Mutating a nanobody against enterobactin synthetase component F

The surface this nanobody covers is an exposed β-strand, flanked by helices and loops, on enterobactin synthetase component F from Enterobacteriaceae. Nothing here is measured: all structures and outcomes are computed predictions.

Target sequence: MALAYALRERGVQPGDSVAVALPRSVFLTLALHGIVEAGAAWLPLDTGYPDDRLRMMLEDAQPKLLITTQAQLARFHDIPGMEYLCYSQPLTGQ

Starting nanobody: DVQLVESGGGLVQPGGSLRLSCAASGRTFSEYIMGWFRQAPGKAREFVVAIFPDGTTEDAVSLEGRFTISRDNAKNTVYLQINSLRPEDTAVYYCASSKILVRYRGKPTLLVEYWGQGTLVTVSS

Here is the predicted structure of the unmutated complex.
Amino acid sequence: MALAYALRERGVQPGDSVAVALPRSVFLTLALHGIVEAGAAWLPLDTGYPDDRLRMMLEDAQPKLLITTQAQLARFHDIPGMEYLCYSQPLTGQ
Amino acid sequence: DVQLVESGGGLVQPGGSLRLSCAASGRTFSEYIMGWFRQAPGKAREFVVAIFPDGTTEDAVSLEGRFTISRDNAKNTVYLQINSLRPEDTAVYYCASSKILVRYRGKPTLLVEYWGQGTLVTVSS
Repeated sequence: MALAYALRERGVQPGDSVAVALPRSVFLTLALHGIVEAGAAWLPLDTGYPDDRLRMMLEDAQPKLLITTQAQLARFHDIPGMEYLCYSQPLTGQ
Repeated sequence: DVQLVESGGGLVQPGGSLRLSCAASGRTFSEYIMGWFRQAPGKAREFVVAIFPDGTTEDAVSLEGRFTISRDNAKNTVYLQINSLRPEDTAVYYCASSKILVRYRGKPTLLVEYWGQGTLVTVSS
């Protein structure tokens, strides 16, 4: 499935920013390629940063969408109006 | 190539409860987000509820928590408990699997990879 297509269906356009809170994995690479193909800017969120810092980055950047996994979603789930695309996380191998 | 087979639908009175089951086949059930959609006569299919591999759930806000999803990874089975049934809950209920959940315009849904055949729930006195 082409991630760029999913981003466009969710209204991501050239000039928008998309936040990414993903571990180093094939998912991160696919997400970055999809964001670039949609013509959007990406905002890396280092999951090692404290929640307050990540929330401040999101408030400043006001991304159109957050791409993350179920493991990280709880950190952002309660942010009002936050739009997200969330990959499943396998139970095995974390 | 996952196959999903729903069961447990039927006729129930308003205020009643019903439990639907979805048996999944395929080697990677534990890696999928599982969910339920429904389609009332003459309406578009709509998201009801989903459950991640770790048990975390997302539900449609408009359903007021009357729909509870659970999963048994050892049995490759997903369940939907429907409580306080109302006539407007009459619909065909579909099991679905996906690797991606999205929240867009405040509403969660799945980018569905596999659908079940559906099971009919009728709420009528």

Numbering is sequential along each chain, and residues belong to the binder unless marked as the target's. CDR3 lies along the strand, with K99, L101 and R103 making backbone hydrogen bonds to target S88, C86 and Y84. Each variant is built on and compared with the incumbent, the best design so far.

Does I33→G/K99→E improve predicted binding?

Result: No, it makes it far worse. In the incumbent, I33 in CDR1 rests against target S88, whose backbone pairs with K99. The variant cannot be placed reliably, so lost packing and reversed charge are both possible causes.

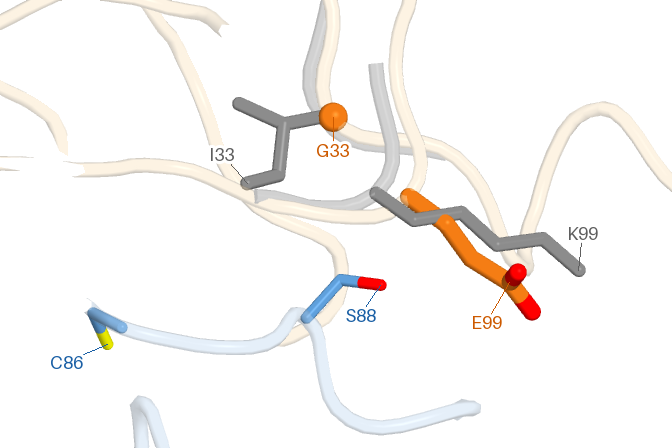
I33→G/K99→E laid onto the incumbent's pose near target C86 and S88, with old side chains gray, new ones orange and target residues blue. In every panel, a dashed line is a polar contact in that particular model; the text goes by what most predictions agree on, which may be fewer bonds.

Does L101→G confer improved recognition of the target?

Result: No, predicted recognition worsens sharply. L101 lies against target Y84 while pairing with target C86, and the variant has no dependable pose. Glycine probably both removes packing and loosens the paired backbone.

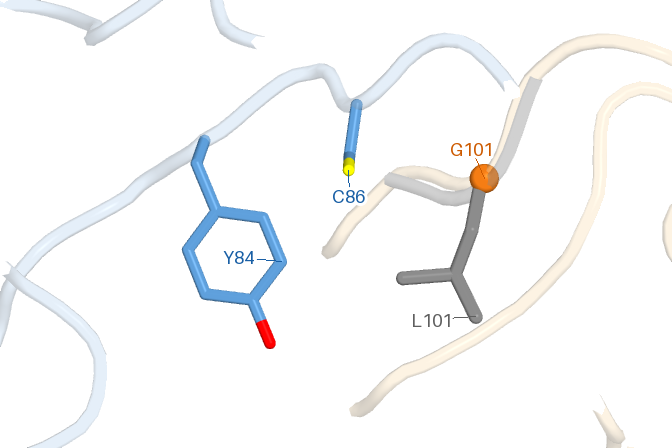
L101→G laid onto the incumbent's pose, with target Y84 and C86.

Is R103→Y a favourable change for binding?

Result: No, it is predicted to be unfavourable. R103 both pairs with and leans on target Y84. The tyrosine variant's placement is uncertain, but a rigid ring may fit less well than a long, flexible, charged chain.

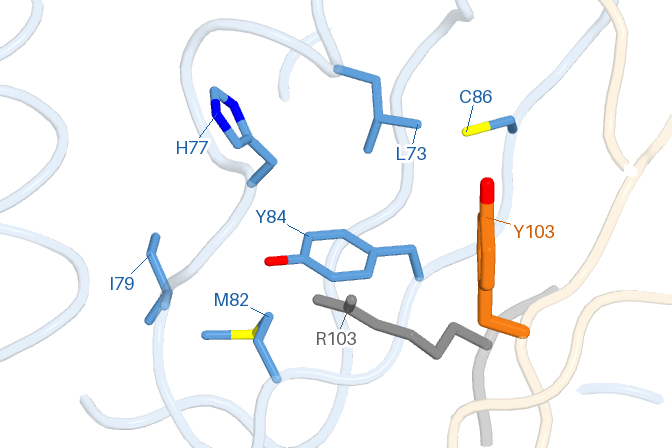
R103→Y with target L73, H77, M82 and Y84.

Does L101→V/R103→Y improve predicted binding?

Result: No, it makes it far worse. Both original side chains touch target Y84, and no reliable pose emerges without them. The loss exceeds that of R103→Y alone, suggesting that the shorter valine is a poor substitute for leucine here.

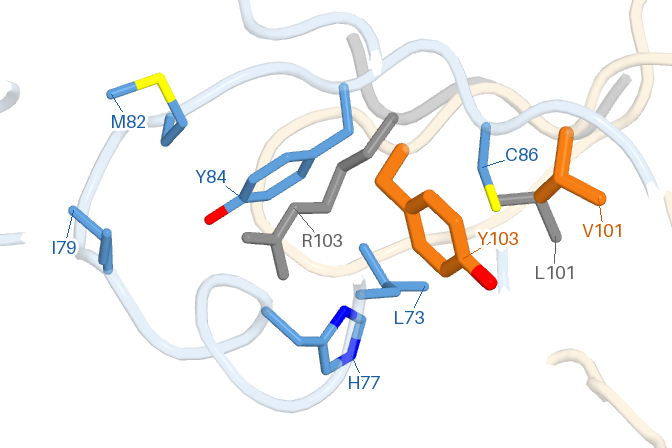
L101→V/R103→Y with target L73, Y84 and C86.

Does P108→F in CDR3 confer improved recognition?

Result: Yes, predicted recognition improves, and this variant becomes the incumbent. Proline has no consistent target contact, and phenylalanine only grazes target Y84. Elsewhere, T56 gains a hydrogen bond to target Q70 and Y104 gains one to the backbone of target R10. The benefit may be indirect, through a change in the loop's shape.

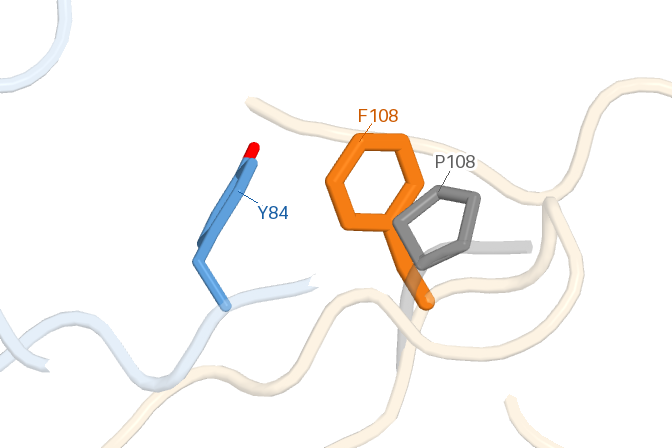
P108→F with target Y84.

Is Y104→R/R105→K in CDR3 a favourable change?

Result: No, the prediction is unfavourable. R104 forms a salt bridge with target E83 but gives up tyrosine's hydrogen bond to target R10. Position 105 stays marginal, while D54 and T56 lose hydrogen bonds to target Q70. These losses may outweigh the new charge pair, though neither mutation can be blamed alone.

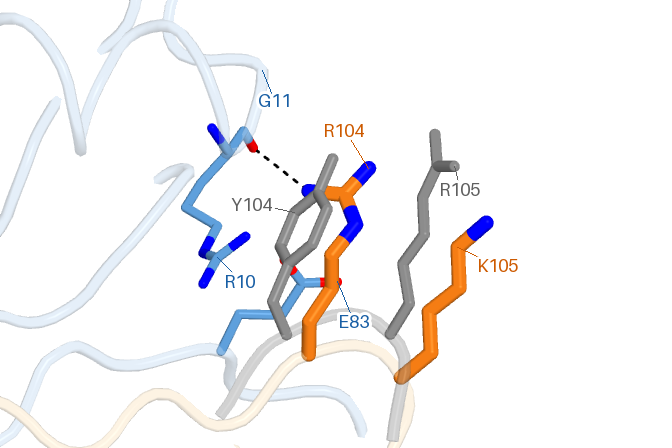
Y104→R/R105→K with target R10, G11 and E83.

Does V102→G in CDR3 improve predicted binding?

Result: No, it makes it much worse. Valine sits against target R10 and L85, which glycine scarcely reaches, and Y104 loses its hydrogen bond to target R10. A branched hydrophobic side chain probably fills this space and helps keep the backbone extended.

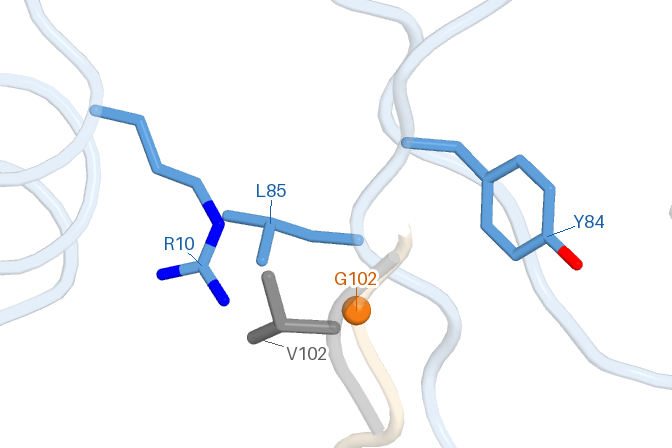
V102→G with target R10, Y84 and L85.

Does L101→Y/R103→K confer improved recognition?

Result: No, modelled recognition worsens greatly. Tyrosine reaches target L73 and hydrogen-bonds to target Q70, but lysine loses arginine's packing against target Y84 and its bond to the backbone of target M82. The binder shifts, and E31, F52 and P53 each lose contacts. The local gains seem to come at the expense of the overall fit.

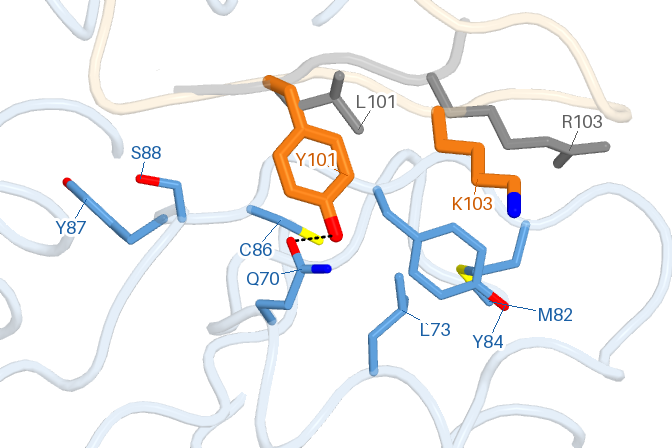
L101→Y/R103→K with target Q70, L73, M82, Y84 and C86.

Is R103→V/F108→Y favourable for binding?

Result: No, it is computed to be unfavourable. V103 keeps the backbone pairing and touches target L73 and Y84, but its side chain cannot hydrogen-bond to target M82. Y108 makes no lasting contact, and Y104 lets go of target R10. Hydrophobic packing may not replace arginine's polar reach, although the effect of Y108 cannot be separated.

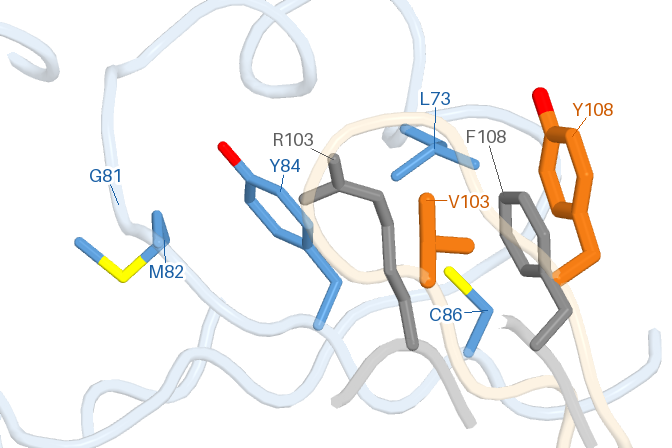
R103→V/F108→Y with target L73, M82 and Y84.

Does R103→V/Y104→R improve predicted binding?

Result: No, it makes it worse. Valine again forfeits the hydrogen bond to target M82. R104 forms a salt bridge with target E83 but sits near positively charged target R10, where tyrosine had a hydrogen bond. Repulsion may offset the attraction.

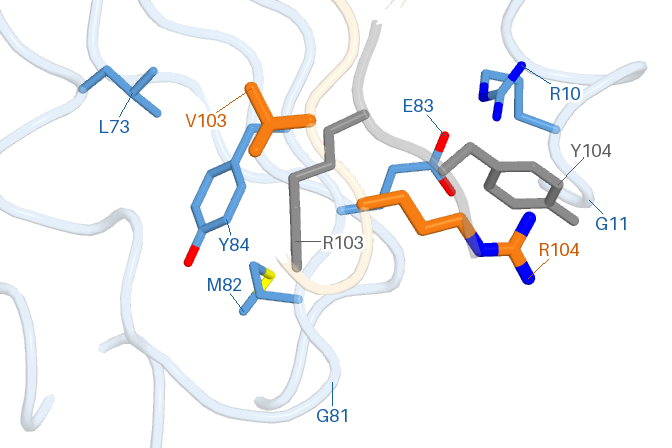
R103→V/Y104→R with target R10, M82, E83 and Y84.

Does E31→T/P53→S, in CDR1 and CDR2, confer improved recognition?

Result: No; predicted recognition is essentially unaffected, and the incumbent stays. T31 keeps the backbone hydrogen bond to target S88 and adds contact with target P90, while S53 loses proline's contact with target L91. The changes may be minor or may cancel.

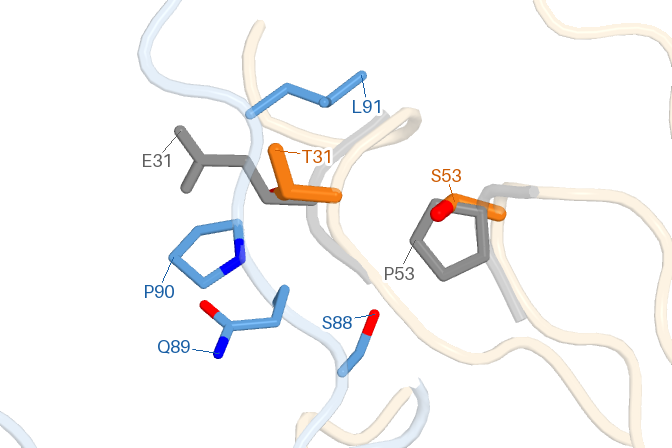
E31→T/P53→S with target S88, P90 and L91.

Is V102→I/Y104→R a favourable change?

Result: Yes, it is predicted to be favourable, and both mutations join the incumbent. Isoleucine retains valine's contacts with target R10 and L85, perhaps filling the space better. R104 trades tyrosine's contacts with target R10 for a salt bridge to target E83. Meanwhile, R103 switches its hydrogen bonding from the backbone of target M82 to that of target L73 and F76. Because Y104→R also appears in losing variants, its value seems to depend on its neighbours.

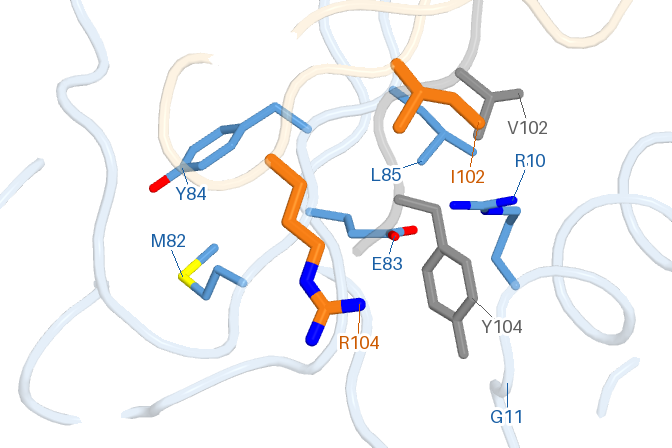
V102→I/Y104→R with target R10, E83 and L85.

Does Y32→N/E58→D, in CDR1 and CDR2, improve predicted binding?

Result: No, it makes it worse. Position 32 only brushes target S88 either way. D58 exchanges a faint contact with target L73 for a hydrogen bond to target Q70, while I102 loses its packing against target L85. The contacts do not clearly explain the decline.

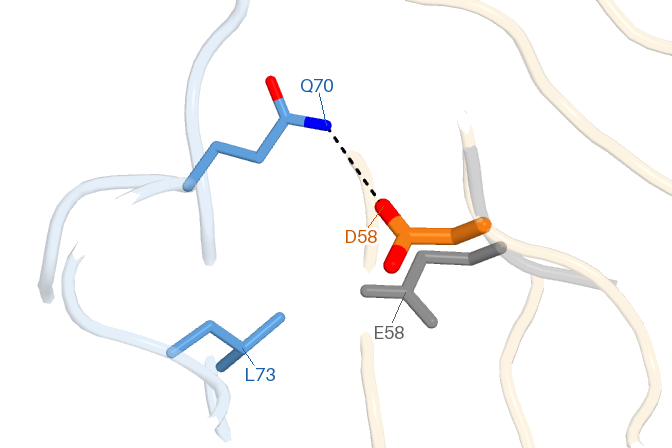
E58→D with target Q70 and L73.

Does T56→S in CDR2 confer improved recognition?

Result: No; modelled recognition is about the same, and the incumbent stays. Both residues merely skim target Q70, so threonine's extra methyl group appears to matter little.

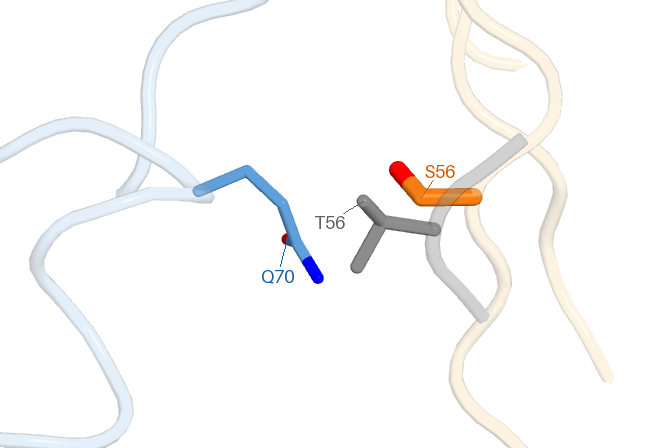
T56→S with target Q70.

Is L101→M/R103→H favourable for binding?

Result: No, it is predicted to be strongly unfavourable. Backbone pairing survives, but methionine loses leucine's packing against target C86. Histidine loses arginine's salt bridge to target D78 and its hydrogen bonds to target L73 and F76. Shorter and mostly uncharged, it probably cannot sustain that network, though either mutation may contribute.

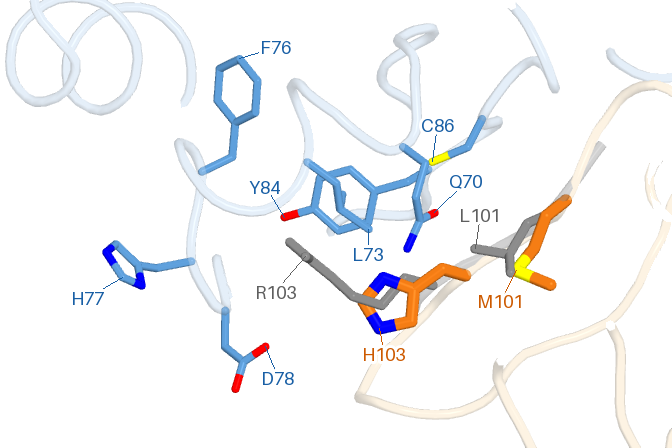
L101→M/R103→H with target L73, F76, D78, Y84 and C86.

Does K99→I/I100→F in CDR3 improve predicted binding?

Result: Yes, and both mutations are carried forward. I99 keeps the backbone bond to target S88 and adds packing against target Y87. F100 retains isoleucine's contacts with target L85 and Y87 and extends to target L3 and F27. Together they appear to cover more of a hydrophobic patch between strand and helices.

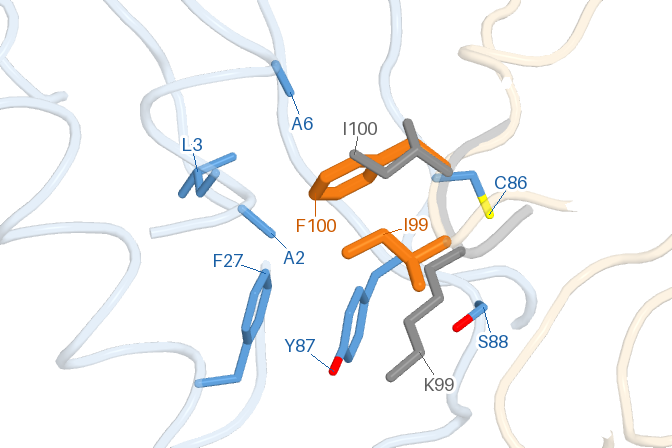
K99→I/I100→F with target L3, F27, Y87 and S88.

Does D54→R/F100→L confer improved recognition?

Result: No, predicted recognition worsens sharply. In CDR2, R54 swaps a glancing contact with target Q70 for a hydrogen bond to the backbone of target P90. L100 stays on the strand but no longer reaches target L3 or F27, and L111 loses contact with target A6. Uncovering the hydrophobic patch is a plausible cause, but R54 may share responsibility.

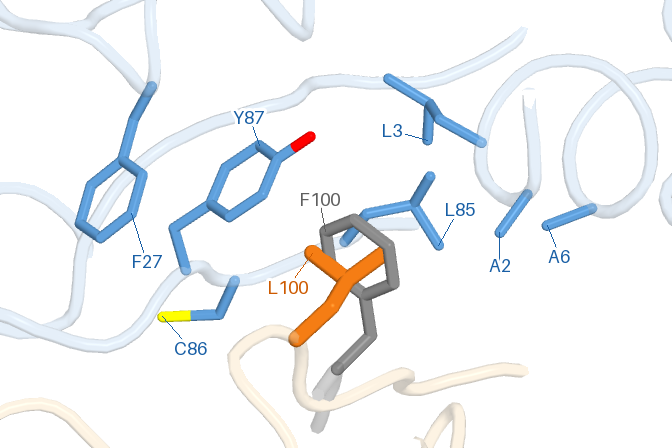
F100→L with target L3, A6, F27, L85 and Y87.

The best design overall carries K99→I/I100→F/V102→I/Y104→R/P108→F. It is predicted to bind far better than the starting nanobody, with a confidently modelled interface.

Final nanobody: DVQLVESGGGLVQPGGSLRLSCAASGRTFSEYIMGWFRQAPGKAREFVVAIFPDGTTEDAVSLEGRFTISRDNAKNTVYLQINSLRPEDTAVYYCASSIFLIRRRGKFTLLVEYWGQGTLVTVSS

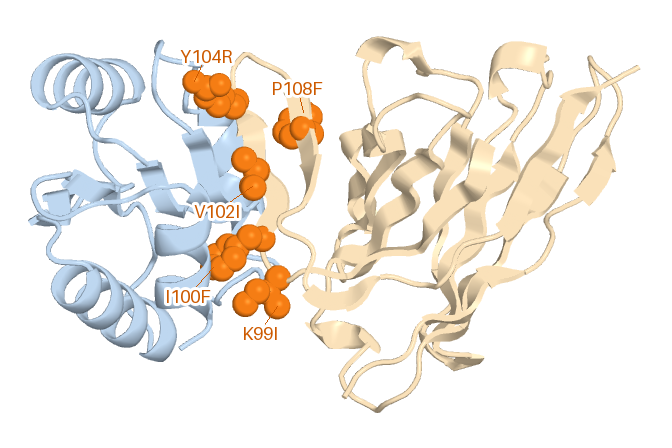
The final complex, with the target pale blue, the binder pale orange and side chains that differ from the start as orange spheres.

The predictions favour a binder whose CDR3 pairs with the target strand through the backbones of positions 99, 101 and 103. Along that stretch they favour hydrophobic isoleucine at 99 together with phenylalanine at 100, whose ring reaches target L3 and F27, followed by leucine at 101 and a branched hydrophobic residue at 102. Arginine is preferred at 103, where it can reach target D78 and nearby backbone. Arginine at 104 pairs with target E83, but is part of an improvement only alongside I102. Phenylalanine is favoured over proline at 108 despite little direct contact, while I33 and F52 provide supporting packing around target S88.

The predictions argue against glycine at 101 or 102 and against replacing L101 or R103, since every variant that does so fares worse. They also caution against accepting a new hydrogen bond or salt bridge at the cost of the surrounding fit.